Interviewer: The surface in question is a run of strands and loops on a DUF2642 domain-containing protein from Paenibacillus, with aromatic and aliphatic side chains lying among charged ones. Its prospective partner is a 69-residue minibinder.

The target sequence is: MRSFLKPSRMTLMERLALHVKKDIALEAKDFSSEPGVLQKVGLHFIKVEEQYFIPGSLQEIVLLGTPPKHTGSNVVVRSTYRGNITGKILRTGTDFVELLIPTTEEDERDWVLIPYINVISIEKS

The binder starts as: GLFVYMNFLSEQVLEAFMREVLKDMKETGKASPSQLEEAKEAFKKAGSKYFPKSRVERVFNKVVKDLFQ

The predicted pose of the binder on its target:
Amino acid sequence: MRSFLKPSRMTLMERLALHVKKDIALEAKDFSSEPGVLQKVGLHFIKVEEQYFIPGSLQEIVLLGTPPKHTGSNVVVRSTYRGNITGKILRTGTDFVELLIPTTEEDERDWVLIPYINVISIEKS
Amino acid sequence: GLFVYMNFLSEQVLEAFMREVLKDMKETGKASPSQLEEAKEAFKKAGSKYFPKSRVERVFNKVVKDLFQ
């Protein structure tokens, strides 16, 4: 077990259920959503505003709101869709990784979930 | 209007997703005949990237029959 990965038994759907009633944004190959409220998490879908999505088909899910203050290790995530992503790891679930990714703004970080289908590797940096 | 995003690997995945969405529409009171027709067209549009529209429609009609009959 690589301790820097902060493993969890949580699935992506279970993780999303903890963010119900909060804003998220969705990124897919040919689509980026506006921020919207995560209304419901079903067995195979999430409902954002009045729209339905399969979360495992997305490239990443941006959690909006105040990210956790706890810091994890610096990692490099090699992705299938945008190359290497450097950030701080918060947890790895059974089928996703959760990251804080610095932006060009000094005080801003993107709080993201990336389904494992879009992850090639995760390396400590 | 209704928007559906999907990336389907099989007809079984299409049916399962469609069943859950339509069940949620029924449970939230958003399943009038006109709303179901709009949903059918949304699923046909979204699913046509992977399946013929007639196949998507047959699956939709099957699920509607199961849930509303």

How do the two fit together?

Designer: At the outset, the binder cannot be placed on the target with any confidence. All the structures and effects on binding we discuss are computed, and none is measured. Each round makes a substitution in the working design, meaning the best so far, and is judged against it.

Interviewer: What happens in the first round, with N7G?

Designer: Binder N7 is a loop residue whose contacts are unknown. Predicted affinity is about the same, so the substitution is not kept. Glycine removes the side chain and frees the backbone, but the binder's placement stays uncertain.

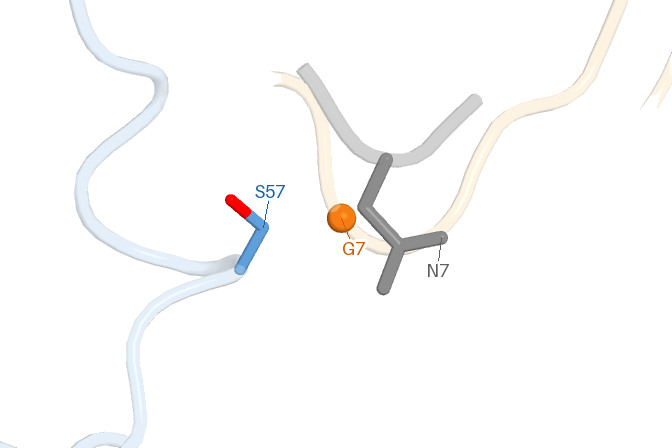
Binder substitution N7G is shown with target S57, the old side chain in gray, the new residue in orange and the target in blue. The close-ups each come from a single predicted structure, whose polar contacts are dashed; the text counts only contacts that most of the models share.

Interviewer: And V21N, in the binder's first helix?

Designer: V21 has no identifiable partner on the target. With asparagine, the design is predicted to bind worse, and it remains unplaced. Asparagine is polar and a poor helix former, so it may cost hydrophobic packing or helix stability.

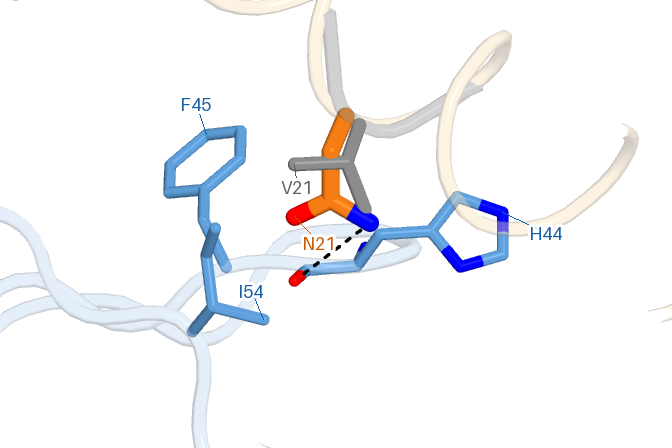
Binder substitution V21N appears with target H44, F45 and I54, with the old binder laid onto the new pose.

Interviewer: What about F3K, trading a ring for a positive charge?

Designer: F3 sits in the binder's strand, with its contacts unresolved. Predicted affinity hardly moves. The lysine version has no dependable arrangement either, so contacts cannot explain why such a different side chain is tolerated.

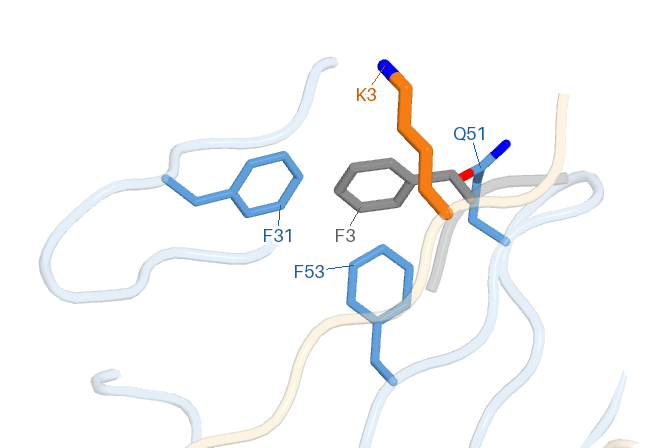
Binder substitution F3K is drawn with target F31, Q51 and F53.

Interviewer: D24L takes a charge off the first helix. How does that fare?

Designer: What binder D24 touches is unclear at this stage. The substitution is predicted to diminish binding, and the complex stays ill defined. Leucine generally suits helices, so the loss of the carboxylate is a likelier cause than damage to the helix.

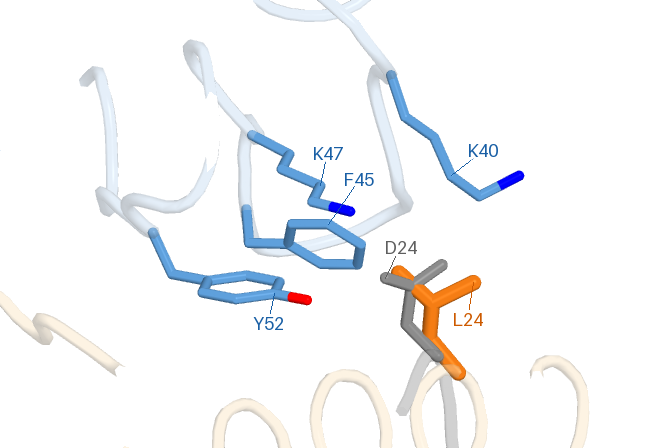
Binder substitution D24L is shown with target K40, F45, K47 and Y52.

Interviewer: And E20I, a turn earlier?

Designer: Binder E20 has no assignable contacts either. Predicted affinity decreases, with no clear docking afterward. Isoleucine replaces a flexible acid with a branched hydrophobic group, and either the shape or the missing charge could matter.

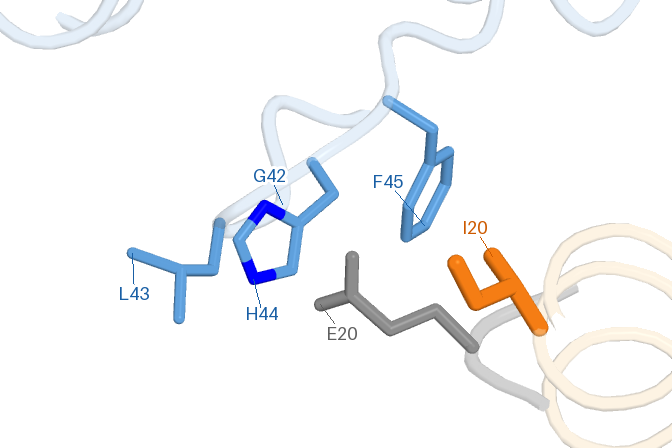
Binder substitution E20I appears with target G42, L43, H44 and F45.

Interviewer: Back on the binder's strand, what does F3T do?

Designer: The working design still has F3, partners unknown. With threonine it is less likely to bind, by the model, and still lacks a reliable position. Since lysine is tolerated, side-chain length may count for more here than an aromatic ring.

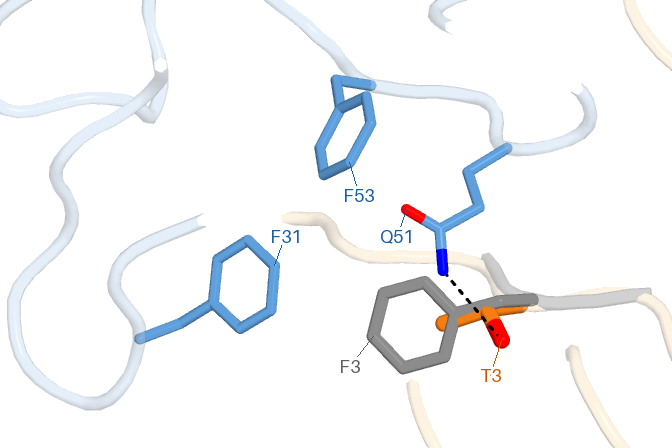
Binder substitution F3T is drawn with target F31, Q51 and F53.

Interviewer: How about E20P?

Designer: This replaces the same unplaced glutamate in the binder's first helix, and predicted affinity is lower. No trustworthy contacts emerge. Proline cannot donate a helical backbone hydrogen bond, though the isoleucine result suggests that losing glutamate may itself be costly.

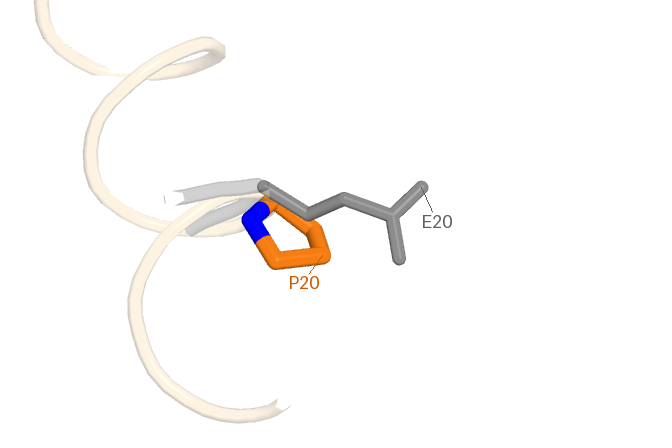
Binder substitution E20P is shown with the old binder laid onto the new pose and no target residue near enough to draw.

Interviewer: What comes of F8W, a larger aromatic in the binder's loop?

Designer: F8 cannot be tied to any target residue. Predicted binding is essentially unchanged. The bigger ring does not settle the binder into place, and nothing suggests that extra bulk is useful here.

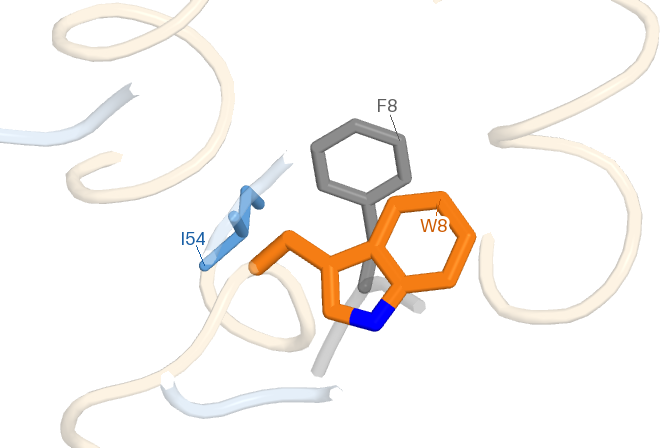
Binder substitution F8W appears with target I54.

Interviewer: And V59I, over in the third helix?

Designer: Binder V59 has no established contacts. The variant is about as likely to bind, by the model. I59 makes no consistent contact with the target, which probably explains why an added carbon matters so little.

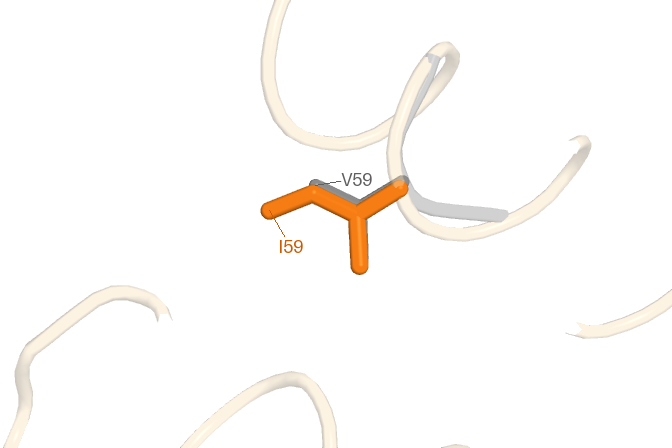
Binder substitution V59I is shown with no target residue close enough to draw.

Interviewer: What does E20M give?

Designer: The starting point is again binder E20 with undetermined partners. Methionine is predicted to bind worse, and its contacts are just as uncertain. It is flexible and comfortable in helices, so the shared problem with isoleucine, proline and methionine seems to be the missing acidic group.

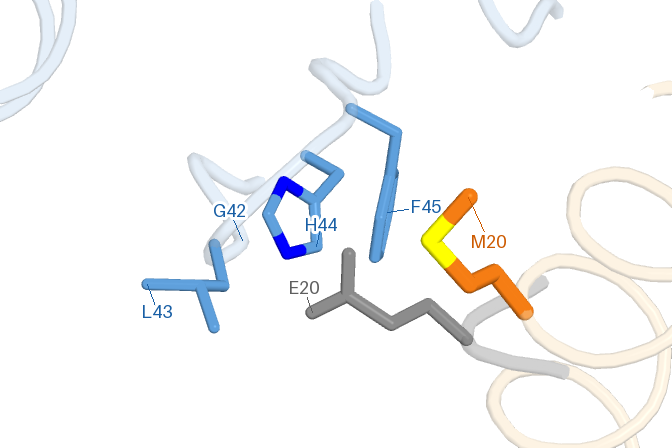
Binder substitution E20M is drawn with target G42, L43, H44 and F45.

Interviewer: And N7S, a smaller polar residue in the loop?

Designer: The surroundings of binder N7 remain undefined. Predicted affinity stays roughly level. Serine, like glycine, leaves the docking unresolved, so shrinking this side chain appears insufficient in the starting sequence.

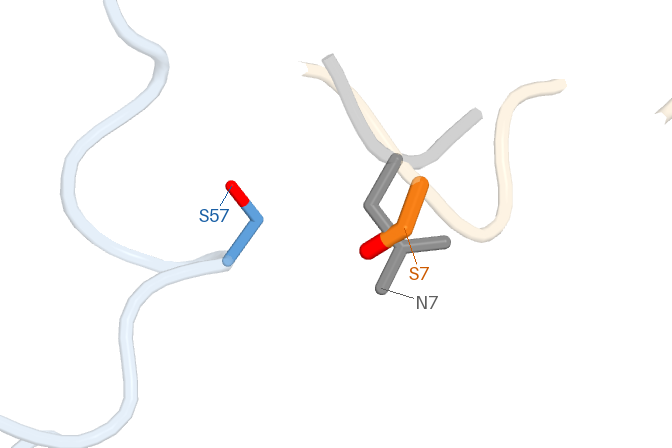
Binder substitution N7S appears with target S57.

Interviewer: How does F3L compare with the working design?

Designer: Binder F3 still has no firm contacts to compare. Leucine makes no real difference to predicted binding and brings no clearer placement. Leucine and lysine both reach farther than threonine, which fits a tentative preference for a longer side chain.

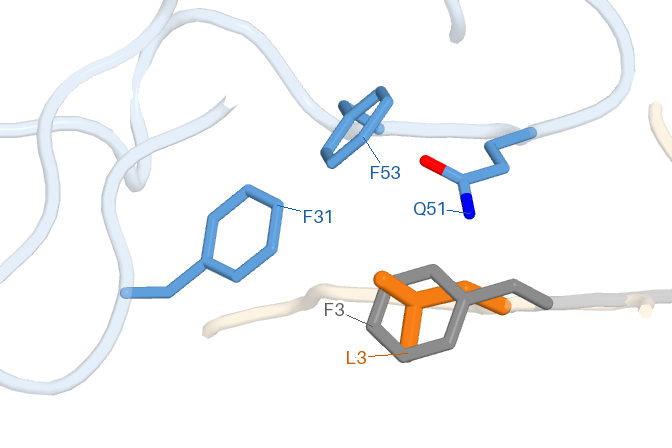
Binder substitution F3L is shown with target F31, Q51 and F53.

Interviewer: What about T28Q, toward the end of the first helix?

Designer: Nothing definite can be said about what binder T28 meets. Predicted affinity is much the same with glutamine, and the longer polar side chain finds no reliable partner. The starting sequence is still the working design.

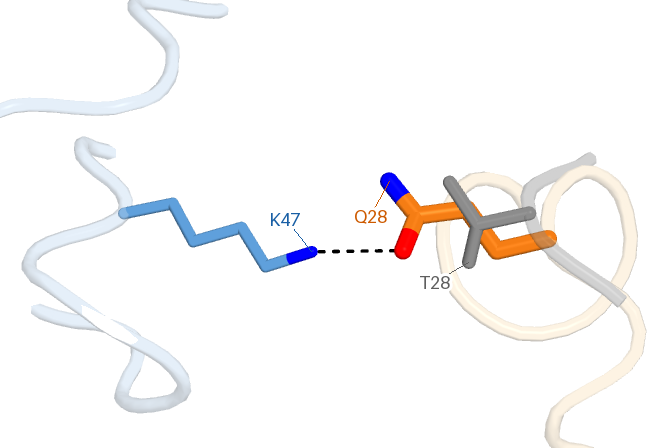
Binder substitution T28Q is drawn with target K47.

Interviewer: What happens with L9V, in the binder's loop?

Designer: L9 likewise has no known contacts. This substitution is predicted to boost binding, and it enters the working design. The binder can now be placed, with V9 just grazing target I54. So light a touch hardly explains the gain; perhaps the shorter, beta-branched side chain helps the loop adopt a shape that fits.

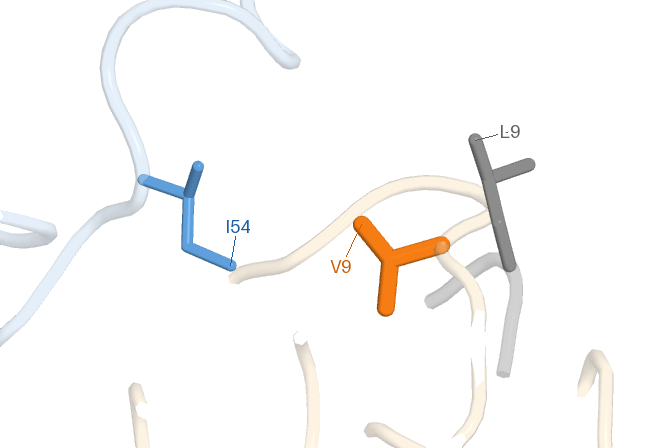
Binder substitution L9V appears with target I54.

Interviewer: With V9 in place, what does N7G do?

Designer: In this working design, binder N7 rests against target S57. Predicted affinity increases greatly with glycine, and the substitution is carried forward. G7 makes a backbone hydrogen bond to S57. Elsewhere, binder V4 gains packing against target Y52, and binder V9 now sits snugly against target I54.

Glycine probably lets the backbone approach closely and draws its neighbours onto the hydrophobic surface. The same substitution is neutral in the first round, so its benefit appears to depend on V9. A neutral result in a poorly placed binder need not hold once the surrounding sequence changes.

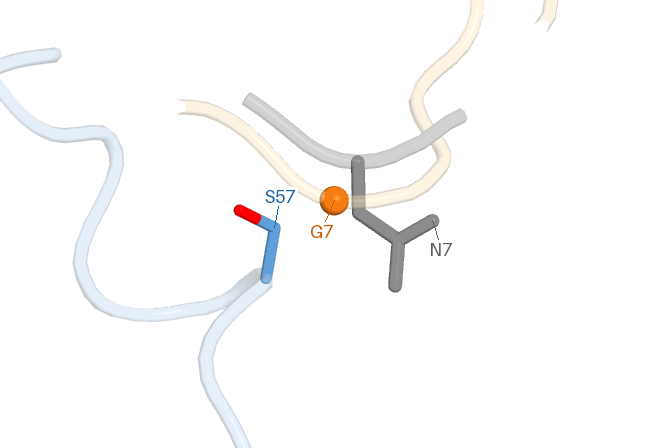
Binder substitution N7G is shown with target S57.

Interviewer: And M6F, next door?

Designer: Binder M6 lies in the loop, against target I54. The phenylalanine version is predicted to bind better and becomes the working design. F6 leans on that same isoleucine, so the gain may come from a better fit: a rigid ring offers a broad nonpolar face and loses less freedom on binding than methionine does.

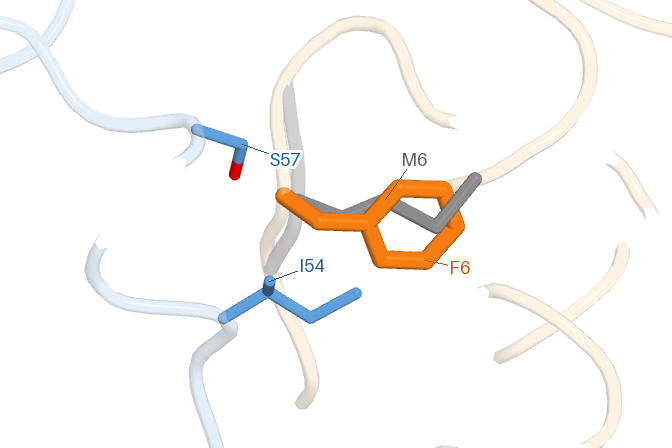
Binder substitution M6F is drawn with target I54 and S57.

Interviewer: T28D adds a negative charge to the first helix. What follows?

Designer: Binder T28 only brushes target K47. Predicted affinity is about unchanged, so threonine stays. D28 forms a salt bridge with K47 but also comes close to the negative charge of target E50, and the two effects may cancel. Glutamine is also neutral, in the starting sequence, so this position may simply contribute little.

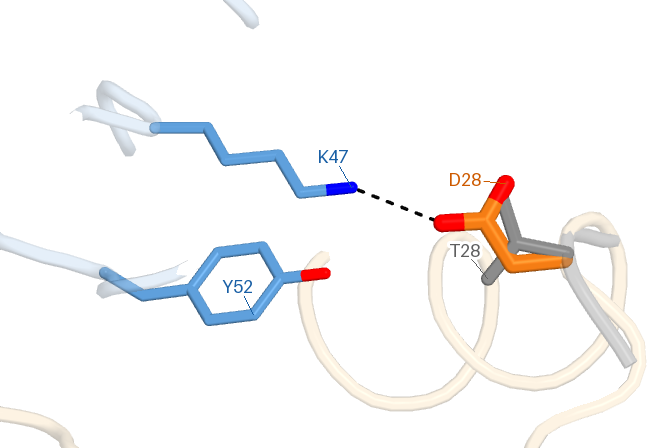
Binder substitution T28D appears with target K47 and Y52.

Interviewer: Which design comes out best overall?

Designer: The one carrying L9V, N7G and M6F. It is predicted to bind far better than the start, and its interface is modelled with confidence.

Its sequence is: GLFVYFGFVSEQVLEAFMREVLKDMKETGKASPSQLEEAKEAFKKAGSKYFPKSRVERVFNKVVKDLFQ

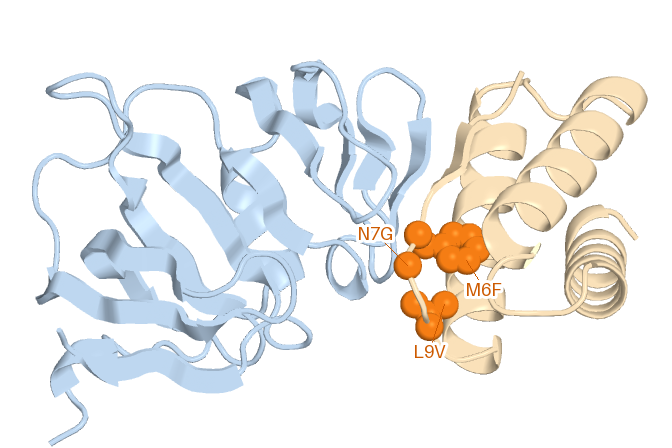
The whole final complex has the target in pale blue and the binder in pale orange, with side chains that differ from the start as orange spheres.

Interviewer: So what does this target want from a binder?

Designer: The predictions favor a strand that pairs with the target's own. Binder F3 and Y5 make backbone hydrogen bonds to target Y52, and Y5 also to I54. Both side chains lie against target F31 and F53, and Y5 hydrogen bonds to target D30. Binder position 3 seems to prefer a longer side chain, though that evidence comes from unplaced designs.

In the following binder loop, they favor an aromatic ring at 6 and a compact hydrophobic residue at 9, both against target I54. Alongside that valine, they favor glycine at 7, bonding through its backbone to target S57.

Interviewer: And along the helix?

Designer: They favor hydrophobic residues beside acidic ones. Binder F17 covers target F45, Y52, F53 and I54, and binder V21 meets Y52. Binder E20 hydrogen bonds to the backbone of target L43 and H44, while binder D24 forms salt bridges with target K40 and K47 and a hydrogen bond with Y52. Those contacts may explain, in hindsight, the losses at 20, 21 and 24. Binder E27, K30 and K49 pair with target K40, E50 and D30 respectively, though no round tests them.

Interviewer: What should be avoided?

Designer: On the binder, the predictions argue against nonpolar replacements for E20 or D24, asparagine at 21 and threonine at 3. They also give no reason to add an acid at 28, where a new salt bridge comes with a like charge close by.